Reshaping an antibody interface against a Crenobacter Rho-binding antiterminator

The target is a Rho-binding antiterminator from Crenobacter, or possibly one domain of it: MAGENMARPLCCKNPVFQESTMSSTYRPVACDYYSELELTCLSRKRCAIHYHDDAGREFETLARITDLVTRDAQEFAVLDDGGEIRLDRLISVDGKRRADYGEE

The starting binder is an antibody Fv with these VH and VL chains: VH: QVQLVQSGAEVKKPGASVKVSCKASGYTFTDYLIHWVRQAPGQGLEWMGTIDLEGDYINYAQKFQGRVSMTRDTSTSTVYMELSSLRYEDTAVYYCARQDLIKTGGGRRYFDNGLDYWGQGTLVTVSS VL: QSVLTQPASVSGSPGQSITISCTGTSSDVRYLNFVSWYQQHPGKAPKLMIYEVSKRASGVSSRFSGSKSGNTASLTISGLQAEDEADYYCFSRGDGNTRVFGGGTKLTVL

Here is the predicted structure of the unmutated complex.
Amino acid sequence: MAGENMARPLCCKNPVFQESTMSSTYRPVACDYYSELELTCLSRKRCAIHYHDDAGREFETLARITDLVTRDAQEFAVLDDGGEIRLDRLISVDGKRRADYGEE
Amino acid sequence: QVQLVQSGAEVKKPGASVKVSCKASGYTFTDYLIHWVRQAPGQGLEWMGTIDLEGDYINYAQKFQGRVSMTRDTSTSTVYMELSSLRYEDTAVYYCARQDLIKTGGGRRYFDNGLDYWGQGTLVTVSS
Amino acid sequence: QSVLTQPASVSGSPGQSITISCTGTSSDVRYLNFVSWYQQHPGKAPKLMIYEVSKRASGVSSRFSGSKSGNTASLTISGLQAEDEADYYCFSRGDGNTRVFGGGTKLTVL
């Protein structure tokens, strides 16, 4: 299967908040952070990825981001190990903190 | 039994380079990261950088960027740290230490944040 | 730039409990979720005591415990013994891809 192409339908729009369980609700990441992820994906750079799971446990992994995909109104980073991280669970990628983006 | 055995003490002149080796045994070499940490006499620990022993990830502390080079030789299970343009203040004990890179059932590898085994240290003295 | 601040020294009497603090300067307190603690006796390499905030390394006495609240991680040593007299360092992730040691704390057992 060829890599999935991604249109960015969610980042640059006001999100529609679904009334759902706390852990399942996806809020799109800021457009400028998404752009950083695209650059990281294009570079094929293996980098440190800091993220959390649904229970709030934190991890740091070494991986390349091979694709950014949208599925069920949620956005994911696809890693070279075949796994995925939902973008709103990212804390930092290659030292670039998600929390530092979307200002101004 | 896990061991990290470092090369012997060195005396260097300012402006020279030093290359310290760290030979690992008793575990699967590529399942771990190696950190380099130094300690000047009477001072605290200072992180210098991290090298991945399987892939191409290397992360140098900004202070040493441009002067430090970390390499590996998987055939001998040995990591090297080279520090160039030595100054008097580079006099220190240099340690290698390993960090667990835990592999999940899905093949993802993530950091354990502990440096669980340390080499014995290598004293590098910079004097004229 | 990330810094981990520790007190320069602490002291206690045998049998007492003491706590060594490690306070980050970064606004992102999540870096301390990776904190680890090292004991170093004079002339020896550091020894891992605590990792991932509160997990004891293999073979480490249950007298050693770790915790975190906000931007401060803590190492607590209960039932102080003479052999606990050493230097103690915290270590964690910092801003960017940095790793950082605290400045170290000399524990004296009186």

Residues are numbered sequentially along each chain, and binder residues are marked VH or VL. All structures and changes in binding described here are computed, and none is measured.

The site centers on a target strand running from Glu58 to Leu62. VH CDR-H3 lies along it and reaches Tyr51 and Asp81, while CDR-H2 meets Leu62 and the loop residues Arg46 and Arg64. VL contacts Glu58 to Glu60, His50 and a stretch from Ile91 to Arg97. Each variant is compared with the reference, the best design so far, which is initially the starting Fv.

The first variant puts aspartate in place of VH Arg108, a CDR-H3 residue that hydrogen-bonds to the target's Tyr51, packs on Thr61 and forms a salt bridge with Asp81. Predicted affinity decreases. The complex cannot be modelled with confidence, but reversing the charge presumably trades attraction to Asp81 for repulsion.

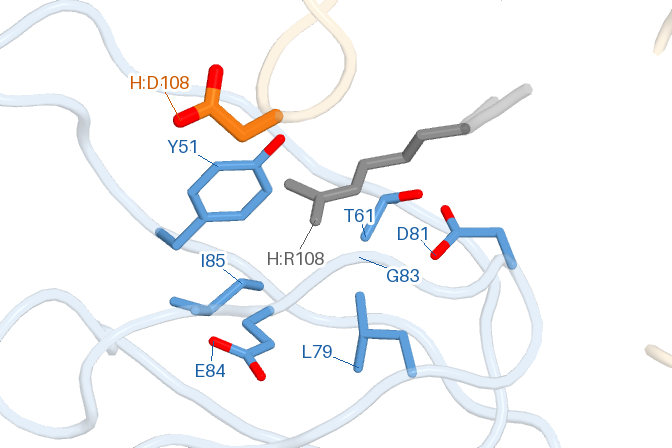
Aspartate in place of VH Arg108, laid onto the reference pose near Tyr51, Thr61 and Asp81, with the old side chain gray, the new one orange and target residues blue. Only one of the repeated predictions is pictured each time, with dashes for its possible hydrogen bonds; some don't hold up in repeat predictions, and the text doesn't count them.

One position earlier, arginine goes in place of VH Gly107, which has no consistent target contact. The result is a large predicted loss, with no reliable binding geometry. Glycine permits backbone angles that other residues disfavor, and the loop may need that freedom.

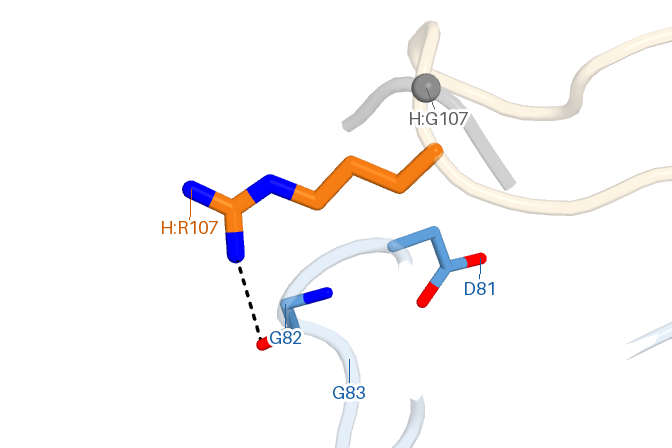
Arginine in place of VH Gly107, with target Asp81, Gly82 and Gly83.

In CDR-H1, phenylalanine in place of VH Leu33 enlarges a side chain that only grazes the target's Leu62. This is predicted to be strongly deleterious. The ring's position is uncertain, though it may crowd the neighboring loops. A light contact need not mean spare room.

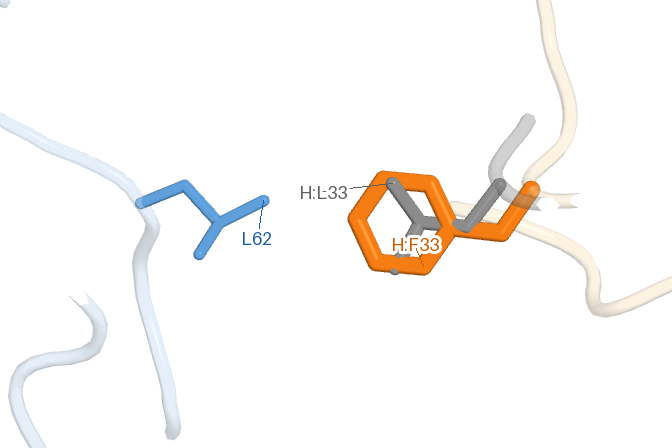
Phenylalanine in place of VH Leu33, with target Leu62.

Next comes proline in place of VH Tyr110, which packs on the target's Phe59 and Thr61. Predicted affinity decreases sharply, and no dependable model emerges. Proline removes the aromatic surface and restricts the backbone, and either could disturb the fit of CDR-H3 along the strand.

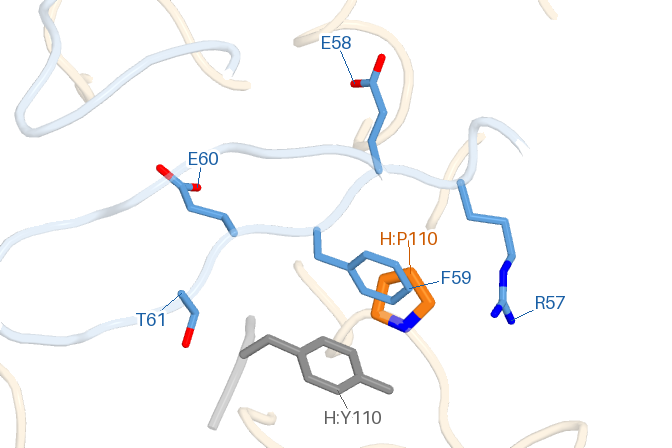
Proline in place of VH Tyr110, laid onto the reference pose beside target Phe59 and Thr61.

Glycine in place of VH Arg108 removes the side chain that reaches Tyr51, Thr61 and Asp81. The variant is expected to be a weaker binder, and its placement is unresolved. Since glycine adds no negative charge, losing arginine's contacts appears costly even without repulsion.

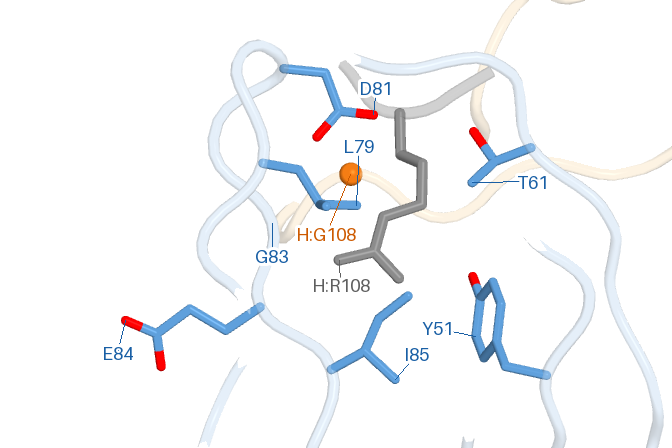
Glycine in place of VH Arg108, with target Tyr51, Thr61 and Asp81.

Asparagine in place of VH Arg108 offers the same three partners a short, neutral amide. This gives a predicted loss. VH Asn108 merely brushes the target's Tyr51, Leu79, Asp81, Gly83 and Glu84. Elsewhere, VL Arg93 packs on His50 and VH Arg109 comes near the similarly charged Arg46. Together, the three substitutions suggest that position 108 needs arginine's reach, its positive charge, or both.

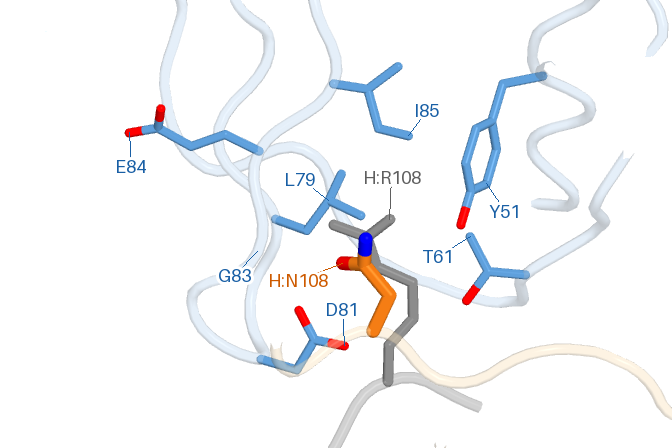
Asparagine in place of VH Arg108, with target Tyr51, Leu79, Asp81, Gly83 and Glu84.

Valine in place of VH Leu101 shortens a CDR-H3 side chain in marginal contact with the target's Leu62. The substitution is predicted to be deleterious and yields no trustworthy complex. So faint a contact hardly explains this, and leucine may instead help support the loop.

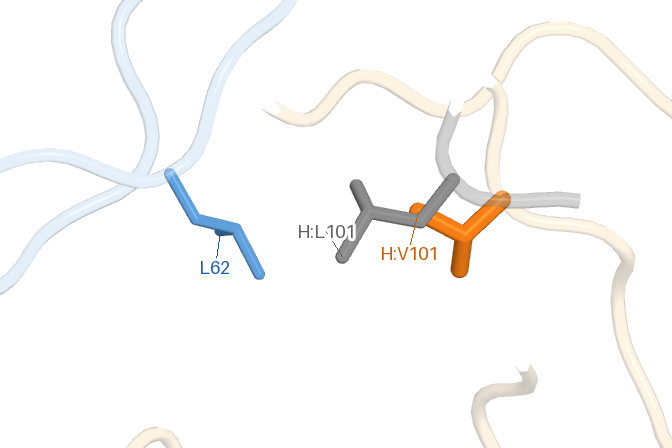
Valine in place of VH Leu101, with target Leu62.

The next variant combines arginine in place of VH Tyr57, aspartate in place of VL Ser26 and glutamate in place of VL Asp95. The tyrosine, in CDR-H2, packs on the target's Leu62, while neither VL residue has a lasting contact. Predicted affinity decreases, and the new contacts cannot be assigned. Lost packing is a plausible cause, but this variant cannot separate the three effects.

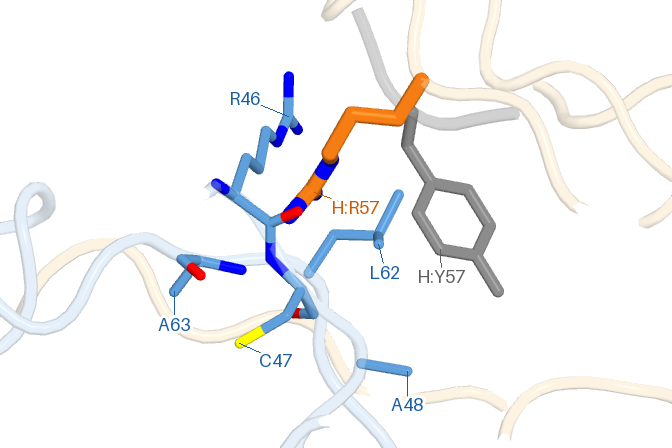
Arginine in place of VH Tyr57, laid onto the reference pose near target Arg46, Cys47 and Leu62.

Another combination has glutamine in place of VH Arg108, serine in place of VH Arg109 and serine in place of VL Asp95. The first arginine engages Tyr51, Thr61 and Asp81, the second makes a backbone hydrogen bond to Thr61, and the aspartate has no regular partner. A predicted loss follows, without a well-defined complex. This fits the earlier results at position 108, although the other substitutions may contribute.

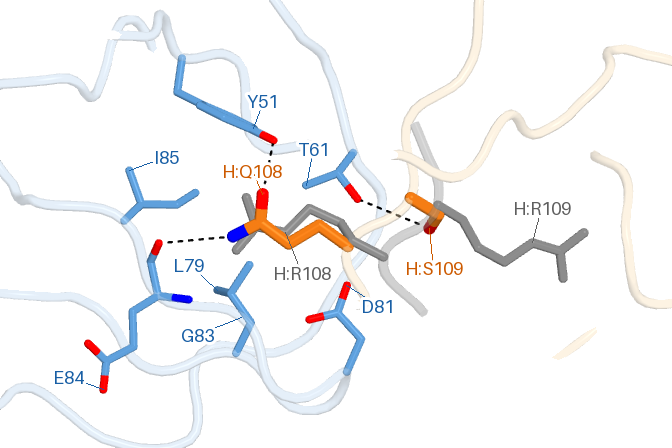
Glutamine in place of VH Arg108 and serine in place of VH Arg109, with target Tyr51, Thr61 and Asp81.

Lysine goes in place of VH Phe111, which packs on the target's Glu60 and Leu62 and shares a backbone-to-backbone hydrogen bond with Glu60. The variant is expected to be a much weaker binder, and its orientation is uncertain. Although lysine could in principle pair with Glu60, the position seems to need a broad nonpolar surface against Leu62.

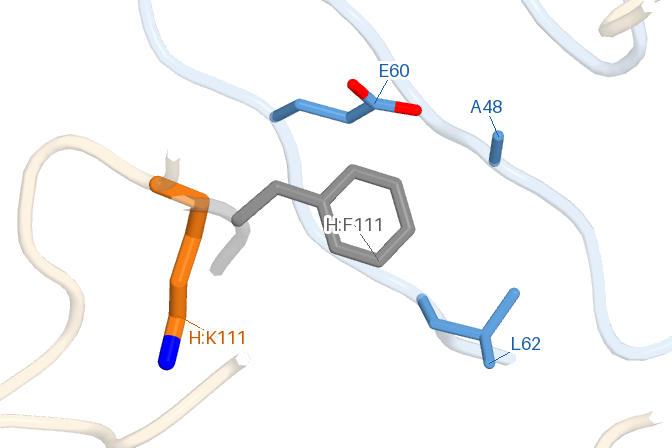
Lysine in place of VH Phe111, with target Ala48, Glu60 and Leu62.

In CDR-H2, tyrosine in place of VH Gly55 adds a ring where the binder only skims the target's Arg46. Predicted affinity decreases. With no firm model to inspect, crowding and backbone strain are both possible reasons.

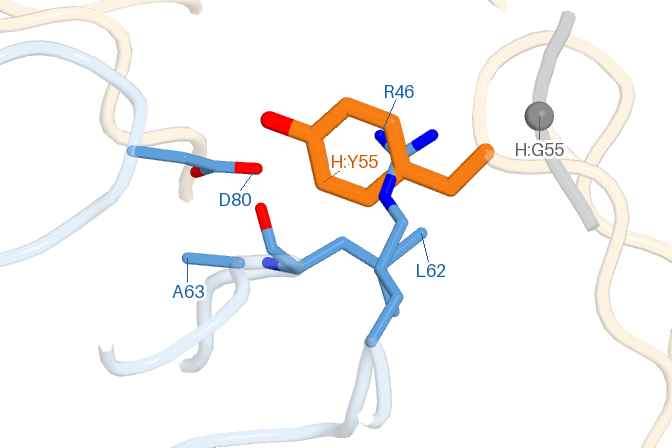
Tyrosine in place of VH Gly55, laid onto the reference pose near target Arg46, Leu62 and Asp80.

In CDR-L1, histidine goes in place of VL Phe34, which rests against the target's His50, Phe59 and Glu60. This is predicted to be deleterious, and where the new ring sits is unclear. Being smaller and more polar, it probably covers this patch less well.

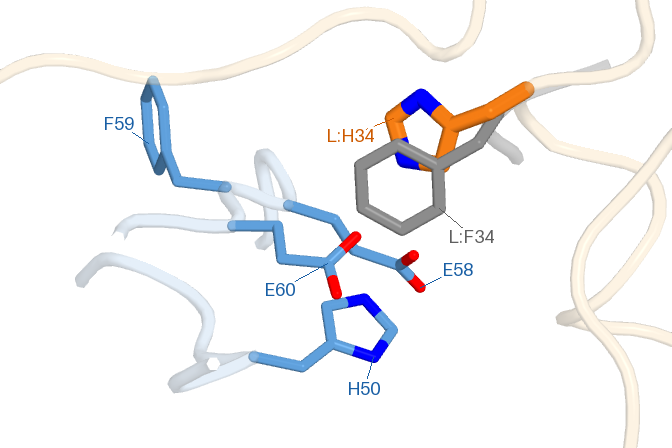
Histidine in place of VL Phe34, with target His50, Phe59 and Glu60.

Arginine in place of VH Tyr57, the residue packed on Leu62, now appears alone. The outcome is a predicted loss, again without a convincing complex, so this substitution could account for the earlier three-part result. It likely gives up aromatic packing while bringing positive charge near the target's Arg46.

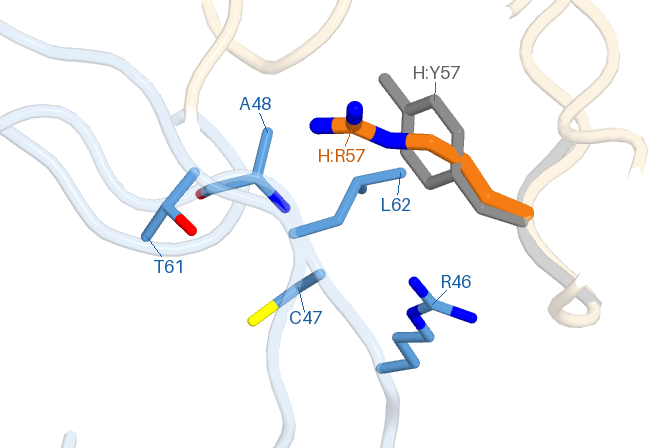
Arginine in place of VH Tyr57, laid onto the reference pose beside target Arg46, Ala48 and Leu62.

Glutamate in place of VH Asp52 lengthens a CDR-H2 side chain that forms a salt bridge with the target's Arg46 and packs on Leu62. Predicted affinity increases, and this variant becomes the reference. VH Glu52 keeps both contacts. VH Tyr57 adds packing on Arg46 and VL Tyr31 on Arg97, while VH Tyr110 loses its packing on Thr61. The extra methylene may let the same charge pair form with a better overall fit.

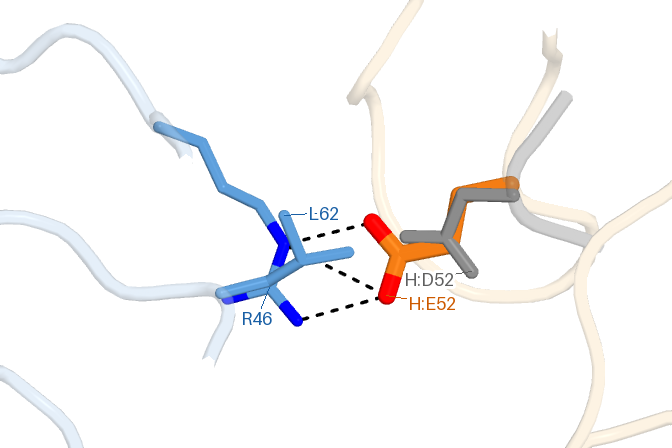
Glutamate in place of VH Asp52, with target Arg46 and Leu62.

On that background, leucine goes in place of VH Asp112, a CDR-H3 residue with no persistent target contact. The substitution is predicted to be beneficial and joins the reference. The leucine finds no steady partner either, although VH Tyr110 regains Thr61 and VL Tyr31 loses Arg97. These contacts do not explain the result. Removing a negative charge near the target's Glu60 might help, as might a change in loop shape.

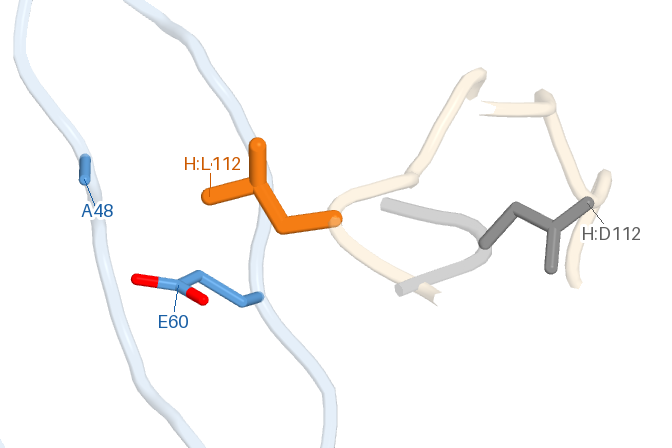
Leucine in place of VH Asp112, with the previous binder laid onto the new pose near target Ala48 and Glu60.

With VH Glu52 and Leu112 retained, a variant introduces histidine in place of VH Gln99 and threonine in place of VH Asn113, both in CDR-H3, and tyrosine in place of VL Leu32 in CDR-L1. None of the old residues contacts the target consistently. The combination brings a predicted gain and becomes the reference.

The two new VH residues still lack stable contacts, but VL Tyr32 packs on the target's His50, Ile91, Ser92 and Arg97 and hydrogen-bonds to Ser92. VL Tyr31 now packs on Ile91 and hydrogen-bonds to its backbone, and VH Leu112 reaches Phe59. Meanwhile, VL Arg30 loses its Glu58 salt bridge and Ile91 packing, and VH Arg108 no longer packs on Tyr51. A ring with a hydroxyl suits this mixed polar and nonpolar patch, but the new tyrosine is never tested alone, so the credit belongs to the combination.

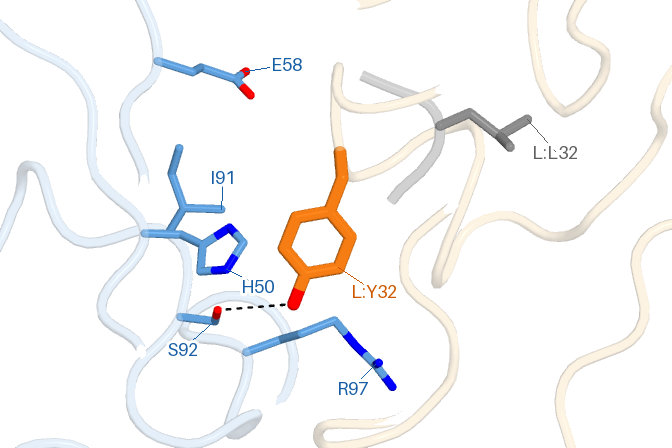
Tyrosine in place of VL Leu32, with the previous binder laid onto the new pose beside target His50, Ile91, Ser92 and Arg97.

This last reference is the best design overall: VH: QVQLVQSGAEVKKPGASVKVSCKASGYTFTDYLIHWVRQAPGQGLEWMGTIELEGDYINYAQKFQGRVSMTRDTSTSTVYMELSSLRYEDTAVYYCARHDLIKTGGGRRYFLTGLDYWGQGTLVTVSS VL: QSVLTQPASVSGSPGQSITISCTGTSSDVRYYNFVSWYQQHPGKAPKLMIYEVSKRASGVSSRFSGSKSGNTASLTISGLQAEDEADYYCFSRGDGNTRVFGGGTKLTVL

It carries VH Glu52, His99, Leu112 and Thr113, together with VL Tyr32. It is expected to be a much stronger binder than the starting Fv, although confidence in its modelled interface is only moderate.

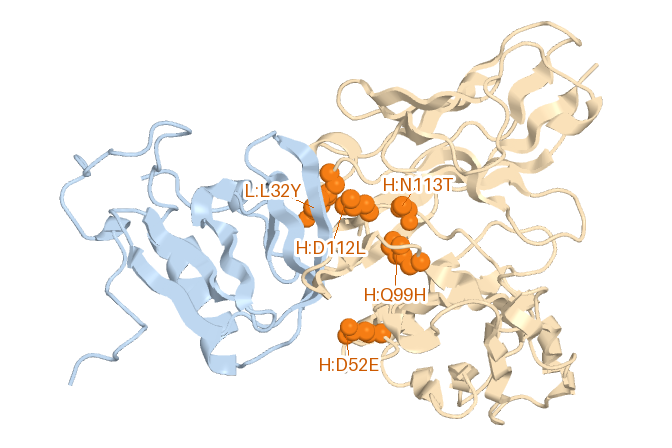
The whole final complex, with the target pale blue, the binder pale orange and side chains that differ from the start as orange spheres.

For this target, the predictions favor nonpolar cover over the central strand, with complementary charges around it. Aromatic side chains at VH 57 and 111 cover Leu62, tyrosine at VH 110 and leucine at VH 112 meet Phe59, and phenylalanine at VL 34 lies on His50 and Glu60. Arginine is preferred at VH 108, facing Asp81, and glutamate at VH 52, facing Arg46. The final model also pairs VH Asp56 with Arg64, VL Arg99 with Glu60 and VL Asp95 with Arg97, and sets tyrosines at VL 31 and 32 against the surface around Ile91, though none of these is tested on its own.

The predictions argue against charged or more polar replacements for the aromatics at VH 57, VH 111 and VL 34, proline at VH 110, and acidic or short neutral residues at VH 108. They also favor keeping the glycines at VH 55 and 107 and the leucines at VH 33 and 101, where bulkier or, at 101, smaller replacements bring predicted losses despite little direct contact in the starting model.